# Fitting a nanobody to ribosomal protein uS9

Burying a greasy side chain is usually favorable, while burying a charged one costs it its surrounding water. A binder for this site on the eukaryotic small ribosomal subunit protein uS9 must cope with both, because lysines and arginines lie among hydrophobic residues on its strands. Every structure and binding effect described here is computed, not measured.

Target sequence: MPSKGLLQSVQVFGRKKTATAVAHCKRGNGLIKVNGRPLEMIEPRTLWYKLLEPVLLLGKERFAGIDIRVRVKGGGHVAQTDAIRQSISKALVAYYQKYLCELEQVI

Starting nanobody: EVQLAESGGGLVEPGGSLRLSCAASGRISEILVAGWGRQAPGKQRELVATIDFDDPTDYVDSVKGRFTISRDNAKNTVYLQMNSLKPEDTAVYYCNARVLISGDRIEESWGQGTQVTVSS

A model of the two together, with the target as the first chain:
């Protein structure tokens, strides 16, 4: 599959109000970055727990073999956090459906 | 609506260099990910290099250290600098990209290809 085989990655969007996040997901080692920073360094720290939700719900093991990079623009911190969380969940689902075919339909 | 145009191919002697360009045109907000593939006569198309929107790059082993992928976001253009070319690099080189169109639409496109021939 020529168009599928070269760019073995997916790009998906998350949105909340005026905040827009685009996530790029590909094979990797479990890295998640937002605007070039590791997920653990996202501010404000009180919203960091919301960003962990997709990992907890979908299982850490499903993220261990992929890298997700998110770019977010617009909105405030809460809206951005919601957009990022949505994009991470969508990215995992889209990547598994397209390339791995192992994900349960629970998400 | 999005078109990719490759340029920079040609005939070059072994050990020479070429710089391929891939210009994206149309209603483009940005290039999210791009790559170069190549197809030699009678062979399957293979990946050569990729570049993501945060600028991480990746290369097939046969070109590491010789080829460099880069981009200029202001020009919506992706480049492949090919140094120390070998006859085995002879192929049609294709640009592939996923681009953001106004709003949240992503479109994947391929160029028509540019011939690179390495022979004396």
């Amino acid at each position: 599959m020529p168009s599928k085989g070269l760019l073995q990655s997916v790009q998906v969007f998350g949105r909340k109000k005026t905040a827009t996040a685009v996530a790029h997901c590909k094979r990797g080692n479990g890295l998640i970055k937002v605007n070039g920073r590791p997920l653990e360094m996202i501010e404000p720290r009180t919203l960091w727990y919301k960003l962990l939700e997709p990992v907890l719900l979908l299982g850490k093991e499903r993220f261990a073999g992929i890298d997700i990079r998110v770019r977010v623009k617009g909105g405030g911190h809460v809206a951005q956090t919601d957009a990022i969380r949505q994009s991470i969940s969508k990215a995992l689902v889209a990547y598994y459906q397209k390339y791995l075919c192992e994900l349960e339909q629970v998400i | 609506e999005v078109q990719l145009a490759e340029s920079g191919g040609g005939l070059v002697e072994p050990g020479g260099s070429l710089r391929l360009s891939c210009a994206a045109s149309g209603r483009i907000s940005e290039i999210l990910v791009a790559g170069w593939g190549r197809q030699a006569p009678g062979k399957q198309r293979e990946l050569v290099a990729t570049i993501d929107f945060d600028d991480p790059t990746d290369y097939v082993d046969s070109v590491k250290g010789r080829f460099t992928i880069s981009r200029d976001n202001a020009k919506n253009t992706v480049y492949l600098q090919m140094n120390s070319l070998k006859p085995e690099d002879t192929a049609v080189y294709y640009c592939n990209a996923r681009v953001l169109i106004s709003g949240d639409r992503i479109e994947e496109s391929w160029g028509q290809g540019t011939q690179v021939t390495v022979s004396s």

Numbering runs sequentially along each chain rather than following an antibody scheme. Swaps are always in the binder, and each trial is built on and compared with the reference, the best design so far.

## Trial 1: p.Pro56Asp + p.Ile106Gln

This variant is predicted to leave the binder better able to bind, and becomes the reference. In the binder's CDR2 loop, Pro56 only rests against target Arg69, whereas Asp56 adds salt bridges to target Lys26 and Arg69. In CDR3, Gln106 keeps isoleucine's contact with target Phe13 but leaves Gln11. Charge pairing plausibly helps, although the pose also shifts and neither swap is tested alone.

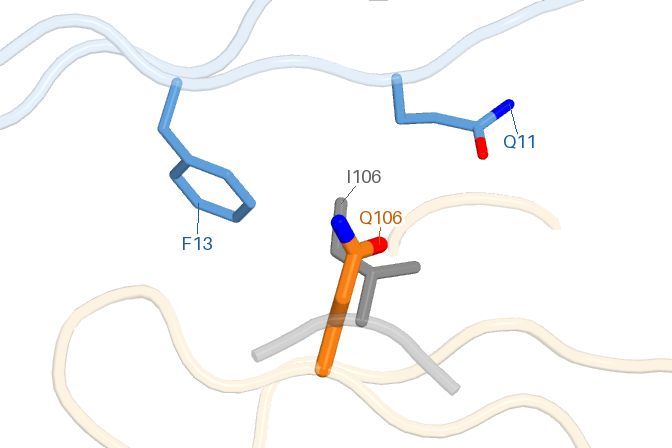
The p.Ile106Gln swap beside target Gln11 and Phe13, with the old side chain gray, the new one orange and target residues blue. Only one of the repeated predictions is pictured each time, with dashes for its possible hydrogen bonds; some don't hold up in repeat predictions, and the text doesn't count them.

## Trial 2: p.Phe53His + p.Asp58Glu

The pair is a strongly affinity-reducing change in the prediction, and is dropped. No reliable pose emerges. In the reference, binder Phe53 nestles among target Val22, His24, Arg69, Val70 and Arg71, with a backbone hydrogen bond to Arg71, while binder Asp58 touches target Leu7. Histidine's smaller, more polar ring may fill that niche poorly.

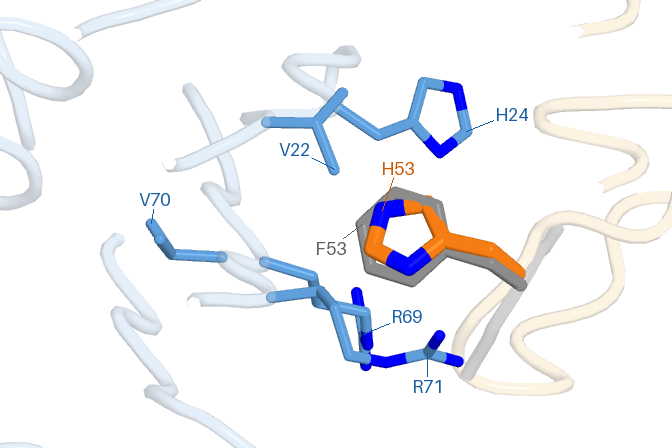
The p.Phe53His swap laid onto the reference pose, with target Val22, His24, Arg69, Val70 and Arg71.

## Trial 3: p.Leu32Tyr + p.Phe53Asn

Predicted binding after these swaps is greatly reduced, and the reference stays. Again the binder cannot be placed with confidence. Losing its Phe53 ring is the common thread, though a bulky tyrosine could also crowd target Val22, which CDR1's Leu32 normally touches.

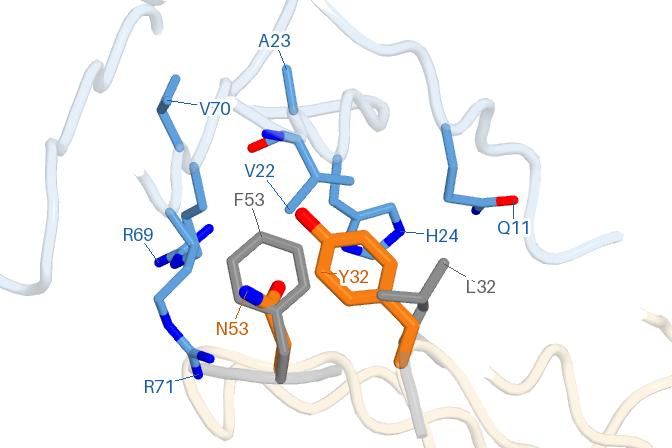
The p.Leu32Tyr + p.Phe53Asn swaps laid onto the reference pose, near target Val22, His24, Arg69 and Arg71.

## Trial 4: p.Ile28Phe + p.Asp58Arg

The variant is expected to bind better, and becomes the reference. Binder position 28 has no steady target contact either way. Asp58 only touches target Leu7, but the longer Arg58 also lies along target Lys26, forms a salt bridge with Asp67 and hydrogen-bonds to the Arg27 backbone. Binder Asp52 gains salt bridges to target Lys26 and Arg69. These additions seem to outweigh placing arginine near those same positive residues.

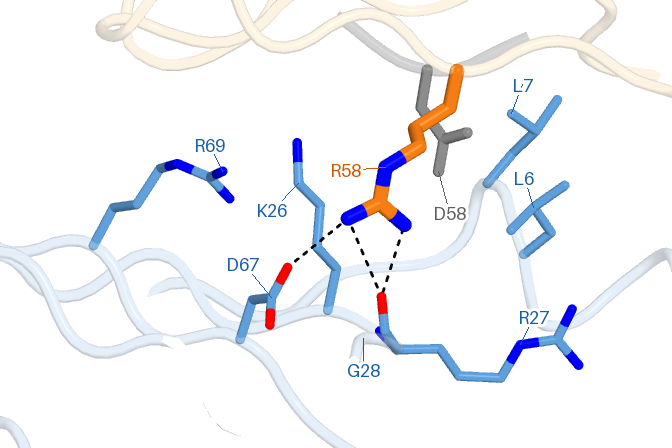
The p.Asp58Arg swap with target Leu7, Lys26, Arg27, Asp67 and Arg69.

## Trial 5: p.Arg58Thr + p.Arg98Leu

These swaps sharply reduce computed affinity and are discarded. Binder Thr58 hydrogen-bonds to target Lys26 but appears too short to reach Asp67 or the Arg27 backbone, and binder Asp52 loses its salt bridges. In CDR3, Leu98 still touches target Gln11, without arginine's hydrogen bond. Either loss could contribute.

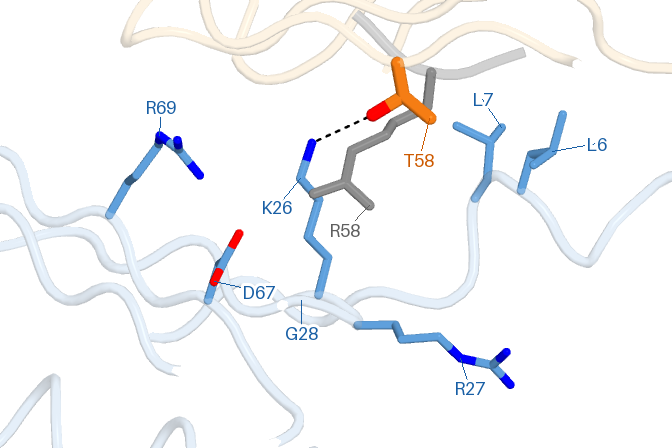
The p.Arg58Thr swap with target Lys26, Arg27 and Asp67.

## Trial 6: p.Tyr59Leu + p.Leu100Met

Modelled binding is essentially unchanged, so the reference stays. Binder position 59 only grazes target Leu6 and Leu7 before and after. Binder Met100 covers target Phe13 as leucine does, suggesting that either hydrophobic chain serves. The salt bridge from binder Asp104 to target Arg15 disappears at no evident cost.

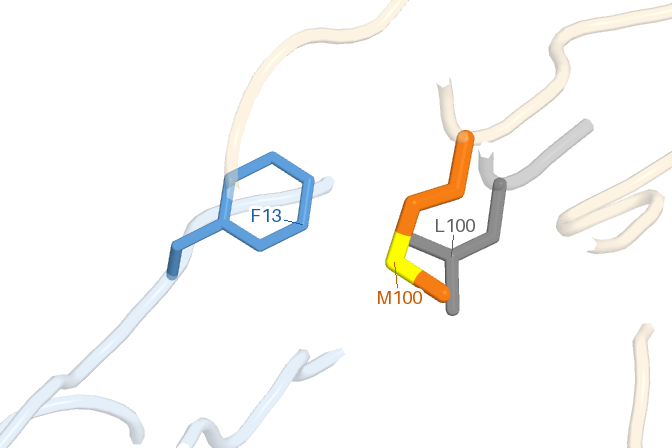
The p.Leu100Met swap beside target Phe13.

## Trial 7: p.Asp104Ser + p.Arg105Lys

The variant is predicted to be about as able to bind, and is not adopted. Binder Ser104 keeps the contact with target Phe13 and replaces the salt bridge to Arg15 with a hydrogen bond, so a charge here seems optional. Binder Lys105, like the arginine, only brushes target Phe13.

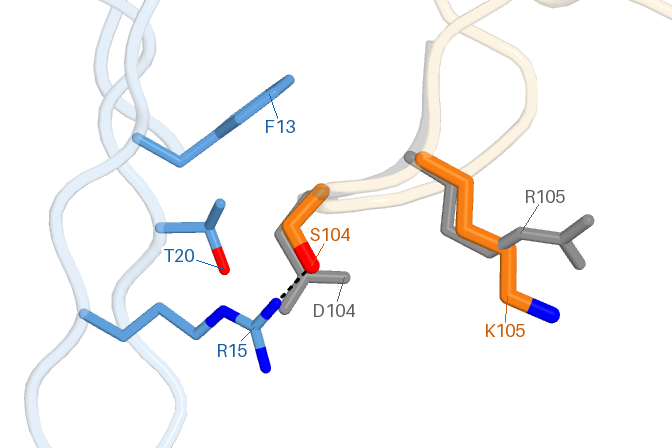
The p.Asp104Ser + p.Arg105Lys swaps near target Phe13 and Arg15.

## Trial 8: p.Val33Leu + p.Tyr59Gly

This pair is affinity-reducing in the model and is set aside. Binder Leu33 adds target Leu7 to valine's contact with His24, while Gly59 loses tyrosine's faint contacts. Binder Asp52 loses its salt bridge to target Arg69, and binder Arg98 its hydrogen bond to target Gln11. Extra bulk or glycine's flexibility may unsettle these neighbors.

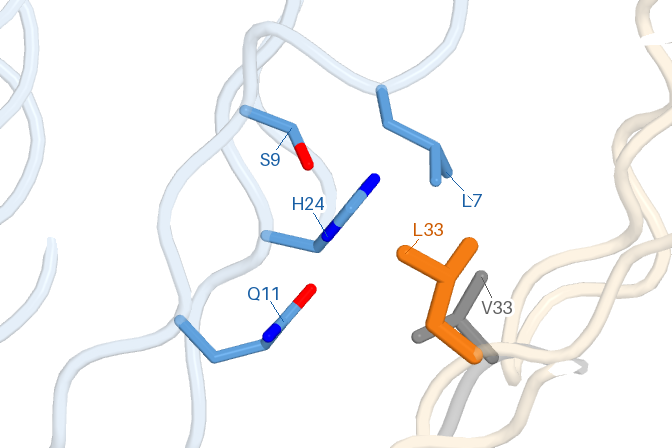
The p.Val33Leu swap with target Leu7 and His24.

## Trial 9: p.Glu30Asp + p.Arg98Asn

Predicted binding after these swaps is improved, and the variant becomes the reference. In CDR1, Asp30 keeps glutamate's salt bridge to target Arg71 but gives up Lys73. Binder Asn98 withdraws almost entirely from target Gln11, and binder Gln106 gains a hydrogen bond to that residue. Removing arginine may free this partner and reduce positive charge near a basic surface, though the swaps' effects cannot be separated.

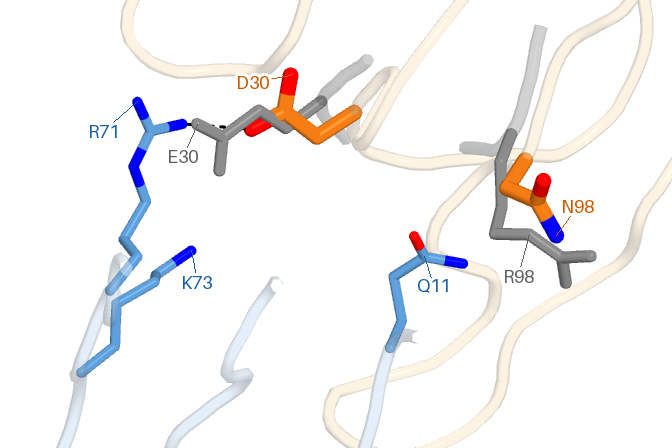
The p.Glu30Asp + p.Arg98Asn swaps with target Gln11, Arg71 and Lys73.

## Trial 10: p.Asp54Glu + p.Asp56Gln

The variant is expected to be far less able to bind, and is dropped. It has no dependable pose. In the reference, binder Asp54 pairs with target Arg71, and binder Asp56 with target Lys26 and Arg69. Lengthening one acid while neutralizing the other probably disrupts this network.

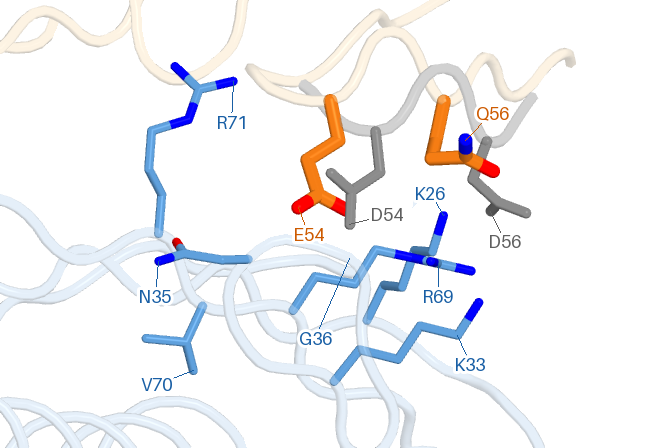
The p.Asp54Glu + p.Asp56Gln swaps near target Lys26, Arg69 and Arg71.

## Trial 11: p.Asp54Asn + p.Asp104Val

These swaps greatly lower predicted affinity and are not kept. The model finds no trustworthy placement. Asparagine preserves the shape of binder Asp54 but removes the charge that pairs with target Arg71. Binder Val104 can offer target Arg15 neither a salt bridge nor serine's hydrogen bond, so both swaps remain suspects.

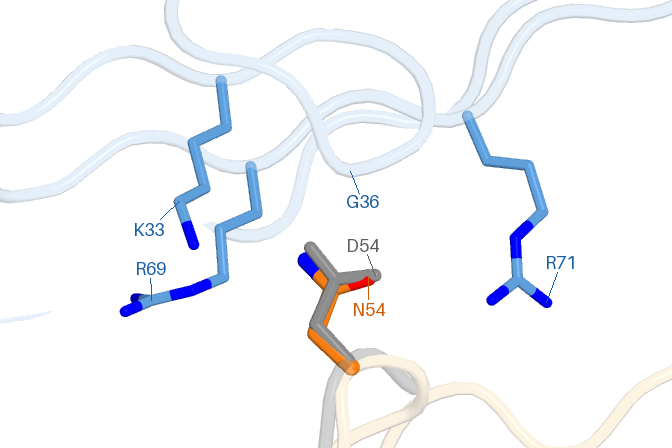
The p.Asp54Asn swap laid onto the reference pose, near target Arg69 and Arg71.

## Trial 12: p.Asp52Thr + p.Arg105Phe

Computed binding is much reduced, and the reference stands. The pose is again uncertain. Binder Asp52 normally lies against target His24 and pairs with Lys26 and Arg69, which neutral threonine cannot fully reproduce. That seems the likelier cause, since binder Arg105 hardly meets the target.

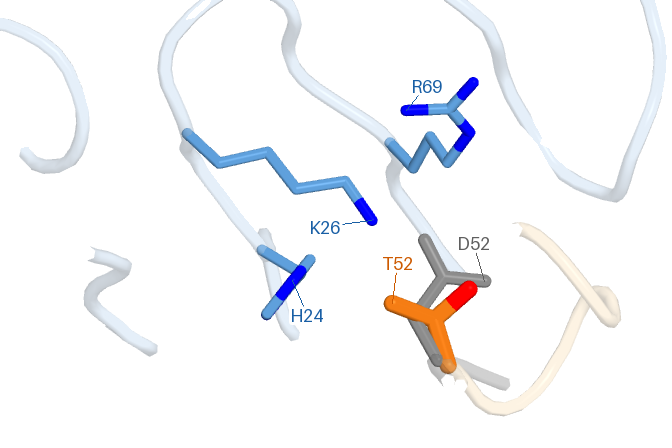
The p.Asp52Thr swap laid onto the reference pose, with target His24, Lys26 and Arg69.

## Trial 13: p.Asp30Trp + p.Asn98Thr

The variant is predicted to bind less well, and is discarded. Binder Trp30 leans against target Val22 and Arg71, apparently a poor trade for aspartate's salt bridge. Binder Thr98 only skims target Gln11, as asparagine does, but binder Gln106 loses a hydrogen bond there.

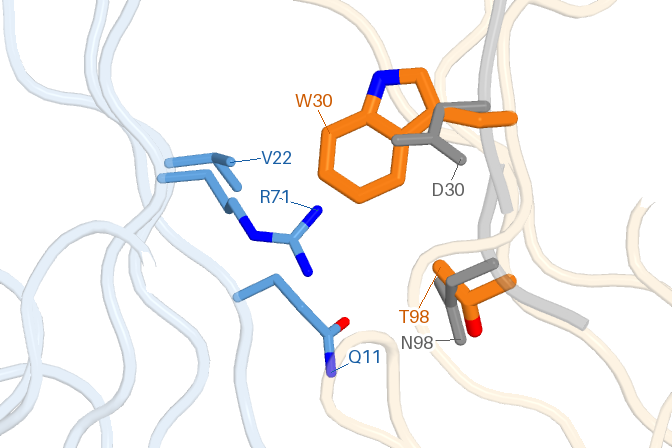
The p.Asp30Trp + p.Asn98Thr swaps with target Gln11, Val22 and Arg71.

## Trial 14: p.Asp52Tyr + p.Asp56Phe

This is a strongly affinity-reducing change in the model, and the reference stays. Neither aromatic residue can replace the aspartates' salt bridges to target Lys26 and Arg69. The binder adopts a different pose, with its Tyr52 against target Val22 and Arg71 and its Phe56 against Arg71. Those acids probably help fix its orientation.

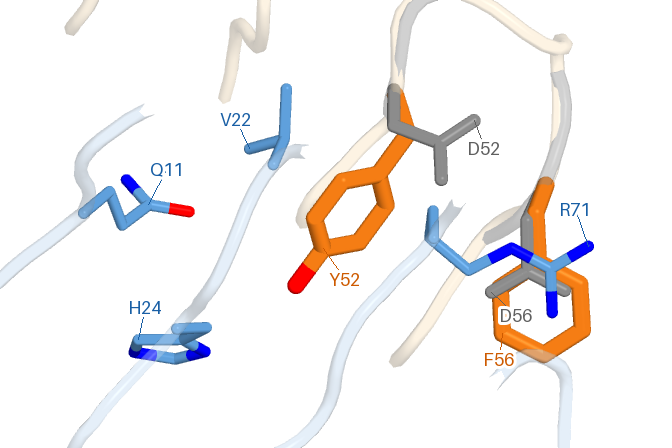
The p.Asp52Tyr + p.Asp56Phe swaps, with the old binder laid onto the new pose, near target Val22 and Arg71.

## Trial 15: p.Asp54Tyr + p.Arg58Gln

Predicted binding falls steeply, and the pair is dropped. Binder Tyr54 hydrogen-bonds to the backbone of target Asn35 and Val70 but forfeits the Arg71 salt bridge. Binder Gln58 still touches target Leu7 and Lys26 but loses Asp67 and the Arg27 backbone. Binder Phe53 also loses its backbone hydrogen bond, so the new contacts seem insufficient compensation.

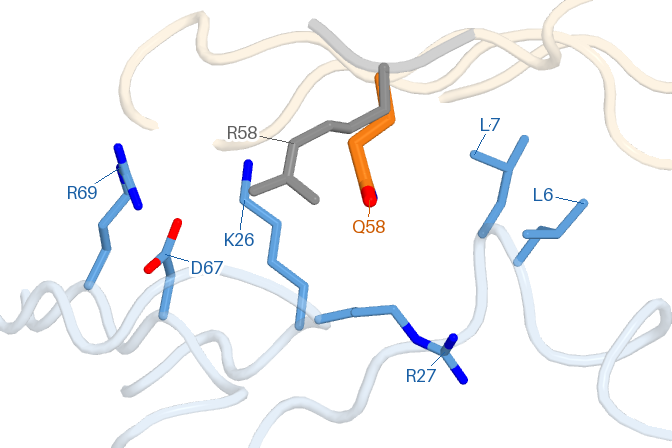
The p.Arg58Gln swap with target Leu7, Lys26, Arg27 and Asp67.

## Trial 16: p.Arg105Ile + p.Gln106Phe

The variant is expected to be less able to bind, and is not kept. Binder Ile105 loses arginine's slight touch on target Phe13. Binder Phe106 spreads over target Gln11, Val12, Phe13 and Val22, but glutamine's hydrogen bonds to Gln11 vanish, and binder Leu100 leaves target Phe13. Here a broader footprint seems not to repay the lost interactions.

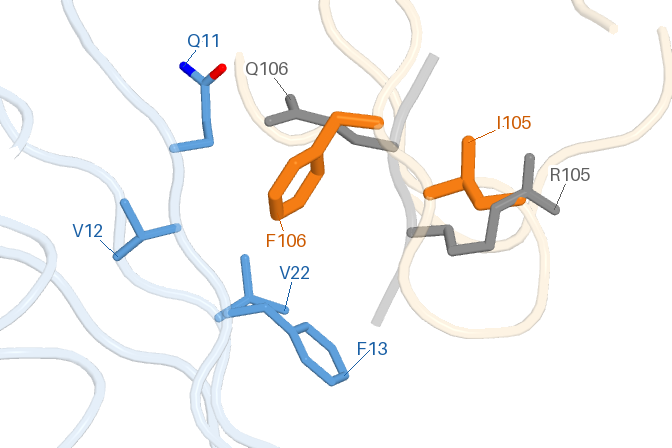
The p.Arg105Ile + p.Gln106Phe swaps with target Gln11, Val12, Phe13 and Val22.

## Trial 17: p.Thr50Val + p.Tyr59Phe

These conservative swaps greatly reduce modelled affinity and are set aside. Binder position 50 still touches target Leu7, and position 59 still grazes Leu6 and Leu7, so local contacts do not explain the result. Elsewhere, target Arg71 loses its salt bridge with binder Asp54 and lies close to the binder's own Arg71.

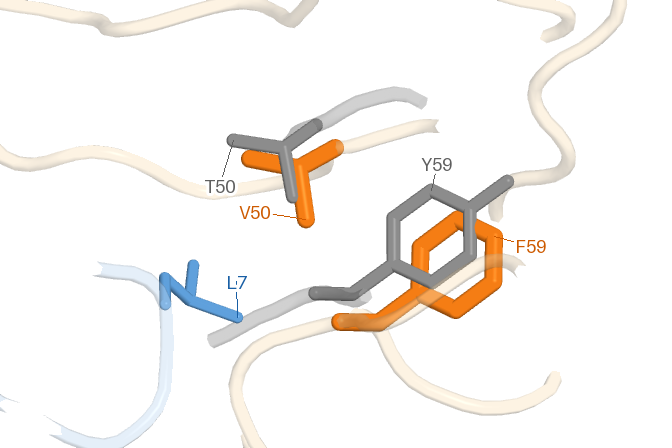
The p.Thr50Val + p.Tyr59Phe swaps near target Leu7.

## Trial 18: p.Asp30Ala + p.Tyr59Val

Computed binding is greatly reduced, and the reference stays. Binder Ala30 loses the salt bridge to target Arg71 and, unlike tryptophan, supplies no contact in exchange. Binder Val59 only brushes target Leu6, and binder Gln106 loses a hydrogen bond to target Gln11. The missing acid is a plausible cause, but valine may contribute.

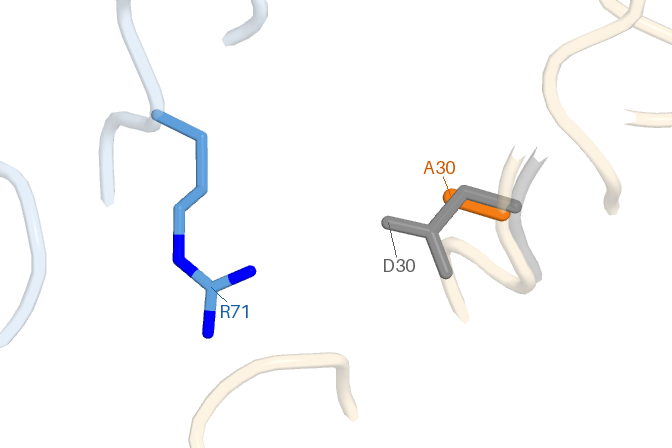
The p.Asp30Ala swap beside target Arg71.

## What this target wants

The best design comes from trial 9 and carries p.Ile28Phe + p.Glu30Asp + p.Pro56Asp + p.Asp58Arg + p.Arg98Asn + p.Ile106Gln. It is predicted to bind far better than the start, with a confidently modelled interface.

Final sequence: EVQLAESGGGLVEPGGSLRLSCAASGRFSDILVAGWGRQAPGKQRELVATIDFDDDTRYVDSVKGRFTISRDNAKNTVYLQMNSLKPEDTAVYYCNANVLISGDRQEESWGQGTQVTVSS

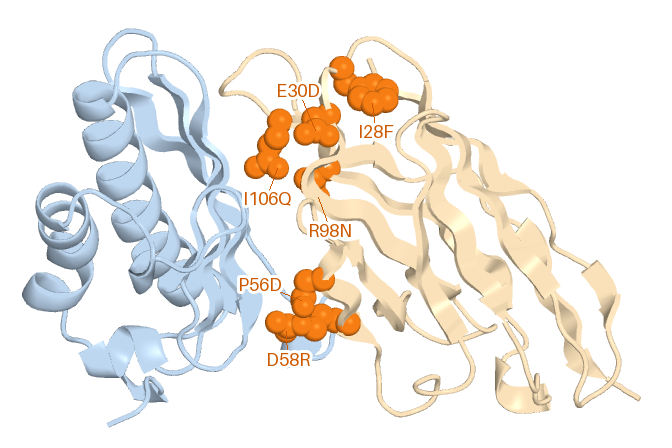
The whole final complex, with the target pale blue, the binder pale orange and side chains that differ from the start as orange spheres.

Because swaps come in pairs, preferences at single positions are inferences. The predictions favor binder aspartates at 30, 52, 54 and 56, facing target Lys26, Arg69 and Arg71, with binder Phe53 seated beside target His24 and those arginines. They also favor a long, positive Arg58 reaching target Asp67 and the Arg27 backbone.

In the binder's CDR3, they favor Gln106 hydrogen-bonding to target Gln11, a modest polar residue at 98, and leucine or methionine at 100 over target Phe13. Position 104 accepts aspartate or serine.

The predictions argue against neutralizing the acidic cluster, making Phe53 polar, shortening Arg58, or trading salt bridges and hydrogen bonds for aromatic bulk. Binder Tyr59 also deserves caution despite its faint contacts, since only the variant with leucine there holds its predicted affinity.